The starting design is a 70-residue minibinder that lays its second and third helices against an archease domain-containing protein from Anaerolineaceae. Structures and outcomes here are computed rather than measured, with each effect taken from how a prediction model scores the interface.

Target: MILSGYEEVEHTADVALRVWGEDFFDLLKQSARGMYALMGIKRKHGQKTEVSFEIDPGSMEMQLVDFLNELLFMIDDKAIYFDNFSLLNSMDVLVVSAIGHKIESYQRSIKAVTFHNLDITETKTGCETTITFDV

Starting binder: MEALKREFYELVDSLSVFSKEIEWYENLFAKYERRMQESKDRGGEKAFAIWQRVAEKTLEKAIARIKAQQ

In silico complex, binder last:
Amino acid sequence: MILSGYEEVEHTADVALRVWGEDFFDLLKQSARGMYALMGIKRKHGQKTEVSFEIDPGSMEMQLVDFLNELLFMIDDKAIYFDNFSLLNSMDVLVVSAIGHKIESYQRSIKAVTFHNLDITETKTGCETTITFDV
Amino acid sequence: MEALKREFYELVDSLSVFSKEIEWYENLFAKYERRMQESKDRGGEKAFAIWQRVAEKTLEKAIARIKAQQ
């Protein structure tokens, strides 16, 4: 049994991932990993950057959309992607800490993550969703 | 965008009951509007397009949610 992960769902126009995690924080981590995998990101070895940022209060769908678009922004603006995510709630704000890495290249561009067909559902072992990427 | 924004705020203004969900949509849209402006100020065309698309879809979702509750 794989308790968390992601897999590409075949589509004709847009790219989609099925993502599942043991809890919402794990779902966010798997979503990020899956998005980076879809893009085919290749790390440029060298400097690492510790980062922290906040995600405003909201529904799980709102926070997932906001989280992933923040990651996309960092790719476009700074050519940085993240791993080693640590997430926690503090005064209803979701605090994200991570390690940033320089991007050497990626193979597929993603324009945005939106609310299209996004419905995070609880399961017996955690939660899951399908994420549709605007490419 | 301006038509969606007008519709959203008209619907919000017509609500008799305050909702955390609606407040969250307002805050999220405000953030994306701010990100659009920041990107425009820097000449970041790709970043602007990202935040604009997300902002538009956020308004569409918020409007649909308000109408479904009514």

The binder covers a target helix bearing Met62, Asp66, Asn69, Glu70 and Phe73, and reaches the neighboring stretch from Ala112 to Phe115. Each variant is built on the baseline, the best design so far.

The first variant combines R35I, R53N, K57Q and K61L. The binder's Arg35 and Arg53 form salt bridges with the target's Glu70 and Asp134, while Lys57 and Lys61 lie against its Thr114 and Phe115. Predicted affinity is far lower, and no reliable placement emerges. Removing four positive charges facing an acidic target is a plausible cause.

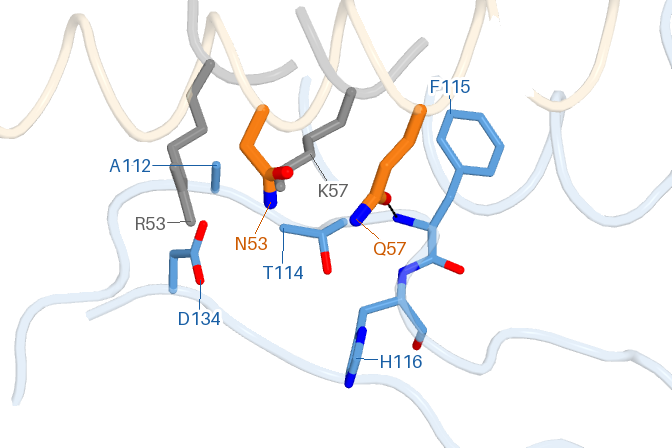
K57Q and R53N near the target's Thr114 and Asp134, with old side chains gray, new ones orange and target residues blue. Throughout, dashed lines are the polar contacts of just the one model drawn; some don't hold up in repeat predictions, and the text doesn't count them.

S39A alters a binder serine with no lasting contact, and K61H replaces the lysine on the target's Phe115. The pair is predicted to be harmless but no help, so the baseline stays. Histidine keeps the contact, suggesting that lysine is not essential there.

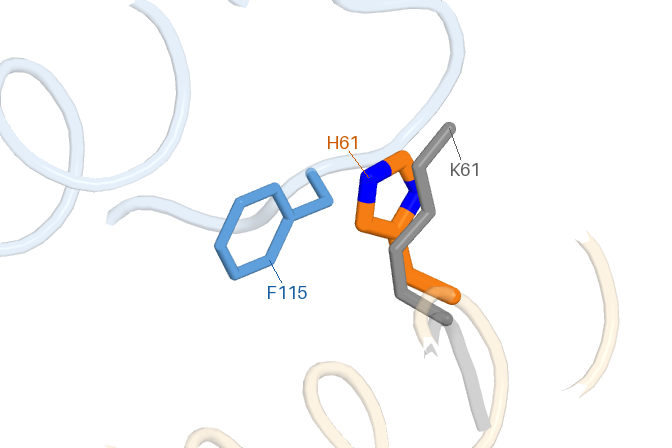
K61H beside the target's Phe115.

Next come W24F, L28P, K31R and W51Y. The old residues cover much of the target site: Trp24 spans Pro57 to Ser59 and Met62, Leu28 meets Met62, Asp66 and Phe115, Lys31 pairs with Asp66 and Glu70, and Trp51 touches Asn69, Glu70 and Phe73. This variant is far inferior by the score and has no dependable binding mode. Helix-breaking proline is the obvious suspect, though it is not tested alone.

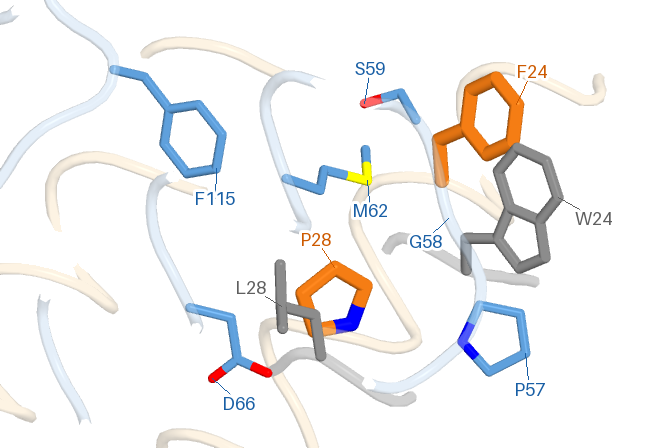
W24F and L28P with the target's Pro57, Met62, Asp66 and Phe115.

R42Q changes an arginine grazing the target's Phe73 and Asp77, and K57R changes the lysine on its Thr114. Predicted affinity falls. Arg57 gains a salt bridge to Asp134, but Gln42 has no steady partner, and the binder's Lys31 and Tyr32 lose packing against Asp66. The new bridge apparently cannot offset the losses.

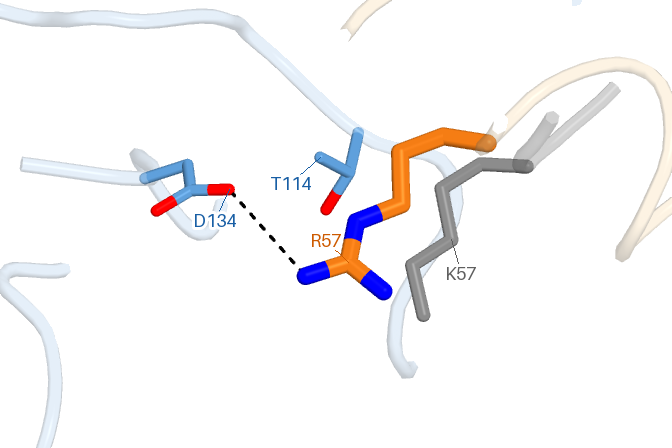
K57R with the target's Thr114 and Asp134.

T58M lengthens a binder residue resting on the target's Phe115. On this baseline it is predicted to be harmful. Methionine still touches the ring and the binder's Lys31 gains a salt bridge to Asp56, but Leu28 loses Phe115 and Tyr32 packs less against Asp66. The longer chain may disturb its neighbors in this arrangement.

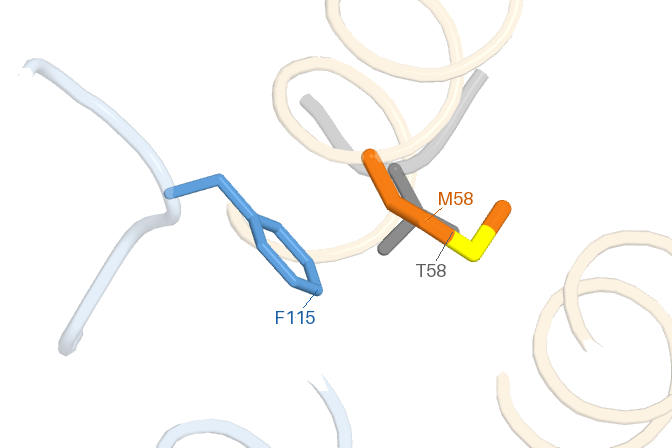
T58M beside the target's Phe115.

Y25R replaces the tyrosine lying against the target's Met62. Predicted affinity drops sharply, leaving the binder's position uncertain. A charged, flexible chain is probably a poor substitute for a ring on this hydrophobic patch.

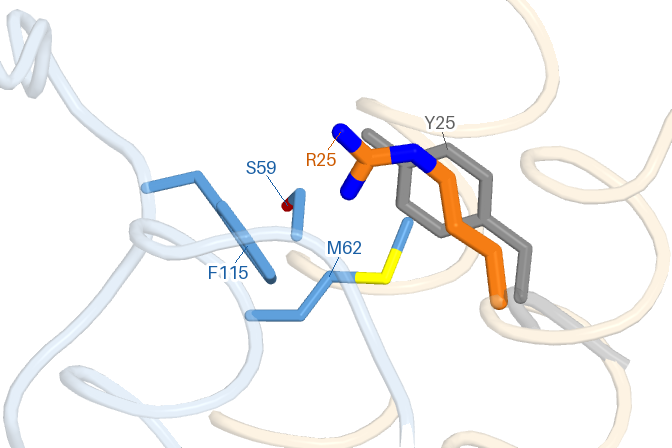
Y25R, overlaid on the earlier pose, with the target's Met62 and Phe115.

R35K swaps the residue that pairs with the target's Glu70. The score is about level, and the baseline stands. Lysine preserves the salt bridge, so either positive side chain seems to serve.

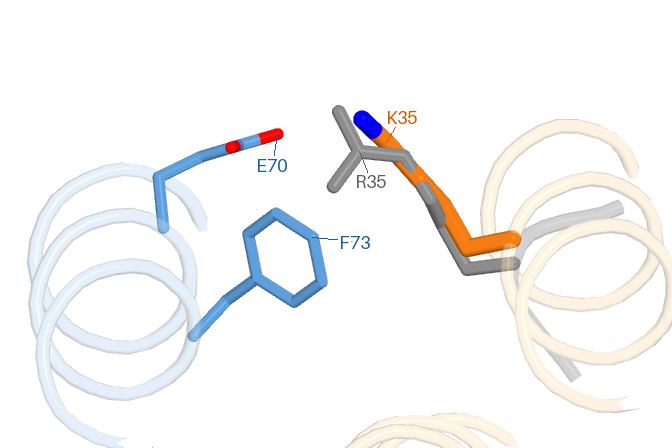
R35K with the target's Glu70 and Phe73.

K20R, W24L, V54L and K61R arrive together. Lys20 has no regular partner, Trp24 covers the target's Pro57 loop and Met62, Val54 meets Asn69, and Lys61 meets Phe115. The variant is superior by the score and becomes the baseline. Arg20 brushes Pro57, Leu24 keeps most of the tryptophan's contacts, Leu54 also reaches Ala112, and Arg61 adds a hydrogen bond to the backbone of Leu118. The binder's Tyr25 picks up Phe115 too. Wider coverage around Ala112 and Phe115 may outweigh some packing lost elsewhere, but no single change can take the credit.

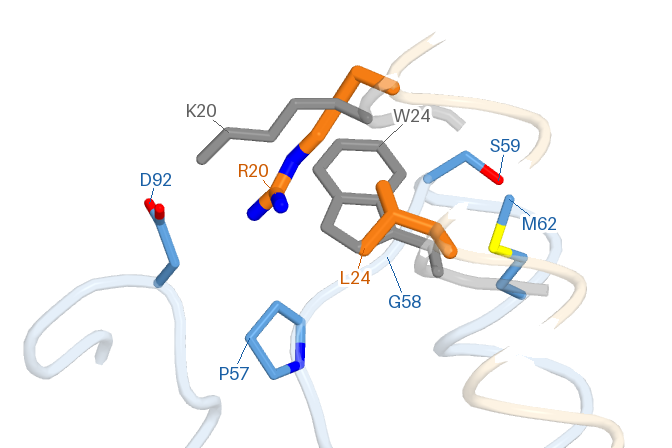
W24L and K20R with the target's Pro57, Gly58, Ser59 and Met62.

L24Y and K46Y replace the leucine on the target's Pro57, Gly58 and Met62, and a lysine now salt-bridged to its Asp76. They are predicted to be very harmful, with no trustworthy complex. Bulk alone is a weak explanation, since tryptophan fit at position 24 earlier. The added hydroxyl or the lost bridge may matter more.

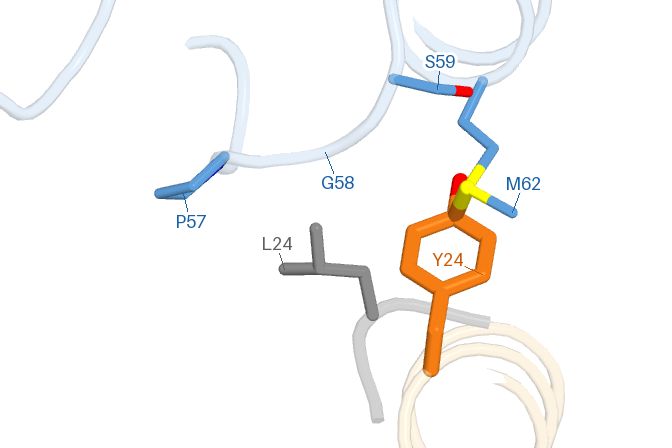
L24Y with the target's Pro57, Gly58 and Met62.

R53Q neutralizes the arginine paired with the target's Asp134. Predicted affinity is higher, and the change is carried forward. Glutamine hydrogen-bonds to the same aspartate, so a neutral donor seems sufficient. The contacts do not explain the gain, especially as the binder's Arg42 also loses a salt bridge to Asp77.

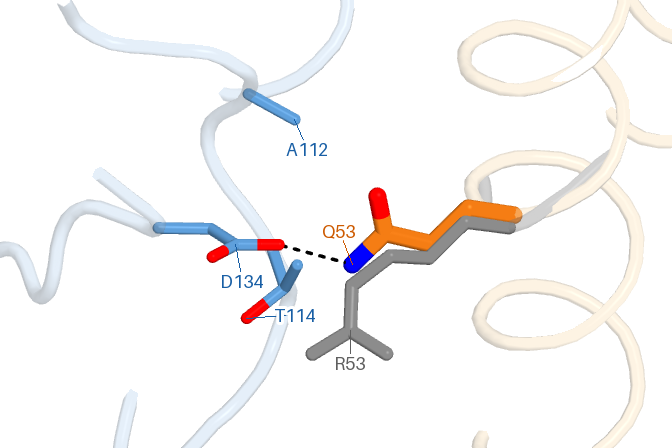
R53Q with the target's Ala112, Thr114 and Asp134.

Another variant carries K31H, I50S, L54N and R61W. On the target, Lys31 pairs with Asp66 and Glu70, Ile50 skims Lys111 and Ala112, Leu54 meets Asn69, and Arg61 touches Phe115 and Leu118. By the score it is much inferior, and the model cannot place it with confidence. Losing salt bridges while making two hydrophobic positions polar could account for that.

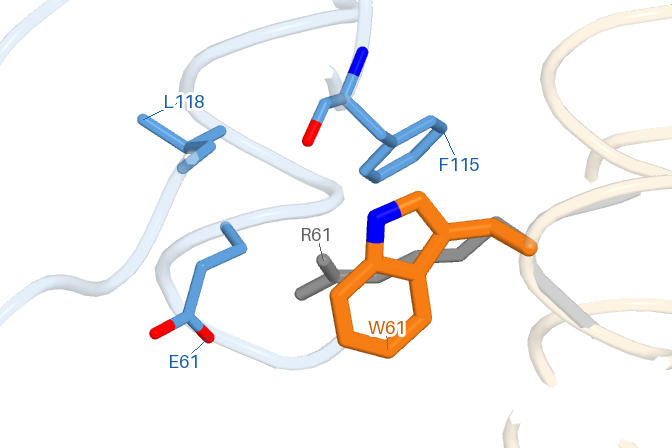
R61W, overlaid on the earlier pose, with the target's Glu61, Phe115 and Leu118.

L24M changes the leucine on the target's Pro57, Gly58 and Met62, while A30D changes an alanine with no consistent contact. Predicted affinity is lower. Met24 keeps the same partners and Asp30 finds none, but the binder's Leu28 loses Met62. That loss could be responsible, as could extra negative charge near an acidic surface.

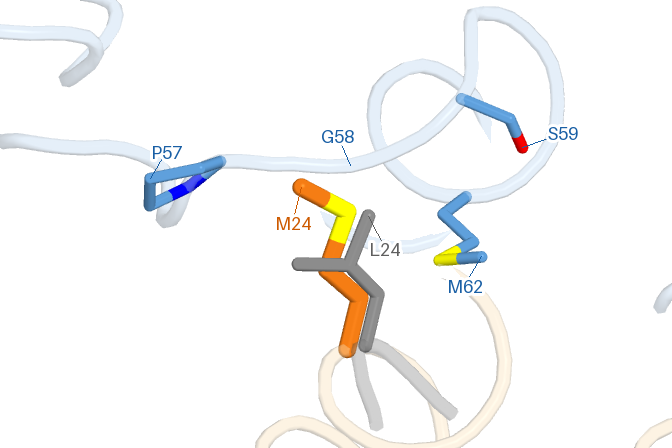
L24M with the target's Pro57, Gly58 and Met62.

Y25N and I50G shrink the tyrosine on the target's Met62 and Phe115 and the isoleucine skimming its Lys111 and Ala112. The predicted harm is large, and no clear docking results. Both remove hydrophobic surface, and glycine may also loosen the helix.

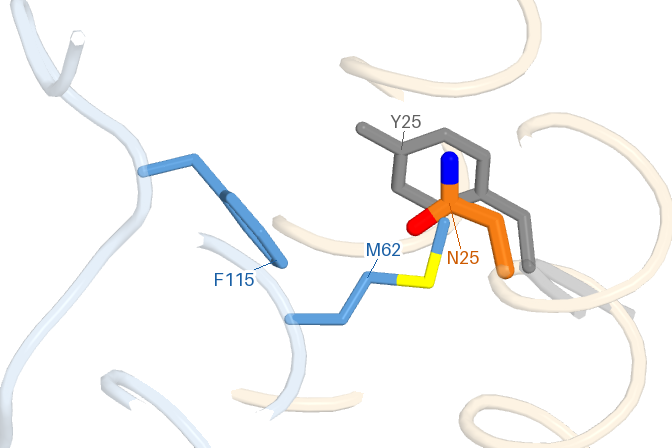
Y25N, overlaid on the earlier pose, with the target's Met62 and Phe115.

L24M returns, now with T58M. Leu24 sits on the target's Pro57, Gly58 and Met62, and Thr58 only grazes Phe115. Together they are predicted to be helpful, making this the baseline. The binder shifts: Met24 meets Glu61, Met62 and Phe115, while Met58 lightly touches Asn69, Ala112 and Val113. The binder's Glu21 also reaches Phe115, and Tyr25 trades Met62 for Thr114 and a hydrogen bond to the Phe115 backbone, although Gln53 loses its bond to Asp134. Both changes appeared in inferior variants earlier, so their value probably depends on this new seating.

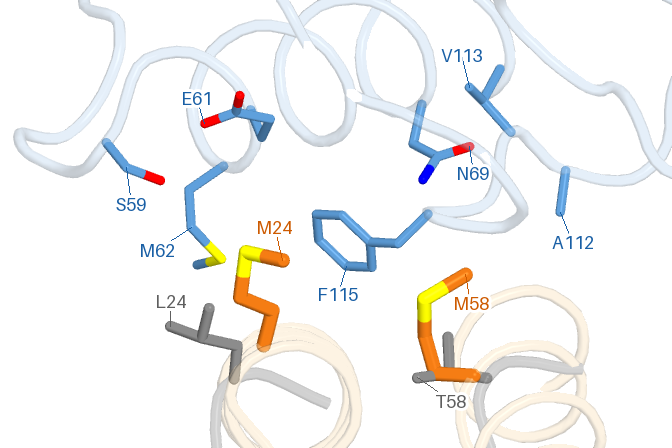
L24M and T58M, with the old binder overlaid on the new pose, near the target's Met62, Asn69, Ala112 and Phe115.

E21Q alters the glutamate on the target's Phe115, and Y32F removes a hydroxyl that hydrogen-bonds to its Asp66 and Asn69. Predicted affinity is much lower, with no convincing fit. Phenylalanine cannot make those bonds, a likely cause, though E21Q may contribute.

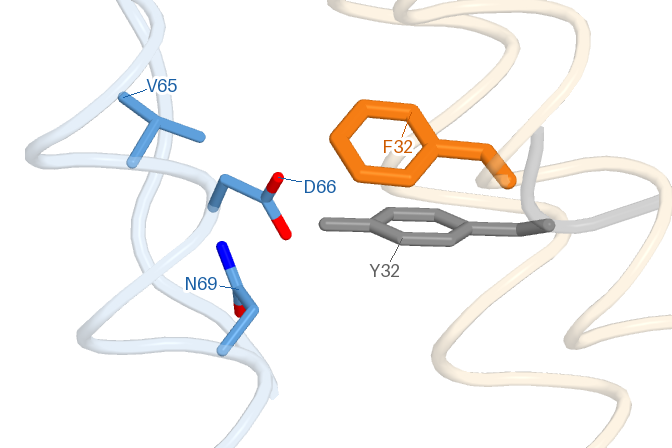
Y32F with the target's Val65, Asp66 and Asn69.

E21I, Y25F, Y32R and M58L change those same two residues, plus the tyrosine bonded to the backbone of the target's Phe115 and His116 and the methionine near its Val113. The result is far inferior by the score and lacks a credible pose. Losing both tyrosines' hydroxyls may remove the bonds that orient the second helix.

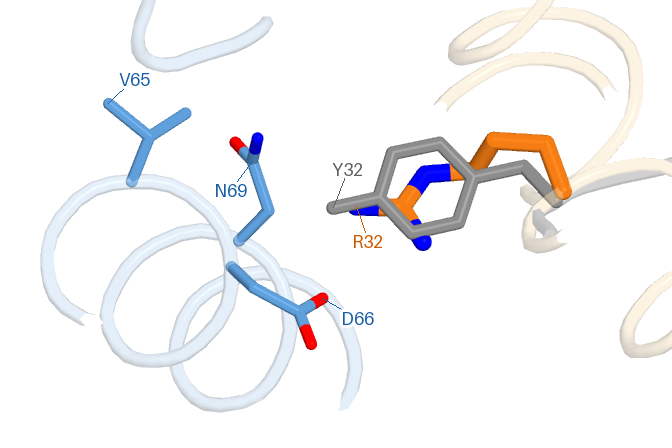
Y32R, overlaid on the earlier pose, with the target's Val65, Asp66 and Asn69.

The best design overall is therefore the L24M and T58M variant, which differs from the start by K20R, W24M, R53Q, V54L, T58M and K61R. Its modelled interface is confident, and its predicted affinity is far higher than the starting design's.

Final binder: MEALKREFYELVDSLSVFSREIEMYENLFAKYERRMQESKDRGGEKAFAIWQQLAEKMLERAIARIKAQQ

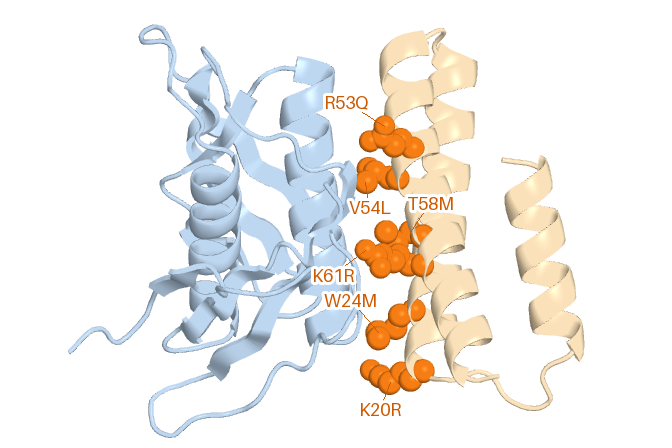
The final complex, with the target pale blue, the binder pale orange and side chains that differ from the start as orange spheres.

For this target, the predictions favor hydrophobic cover over Met62 and Phe115, supplied by the binder's Met24 and Leu28, with Tyr25 adding a ring and hydrogen bonds to the target backbone. The binder's Ala47, Ile50 and Trp51 cover the target's Phe73, and Leu54 spans its Asn69 and Ala112. The target's acids suit positive partners: Lys31 for Asp56 and Asp66, arginine or lysine at position 35 for Glu70, and Arg61 for Asp134. Binder position 53 does better with glutamine than arginine, and Tyr32 appears to need its hydroxyl for the target's Asp66 and Asn69.

The clearest thing to avoid is arginine at binder position 25. On weaker evidence from combined changes, the predictions also disfavor proline or glycine in the contact helices, small polar residues at positions 50 and 54, and removing several positive charges at once.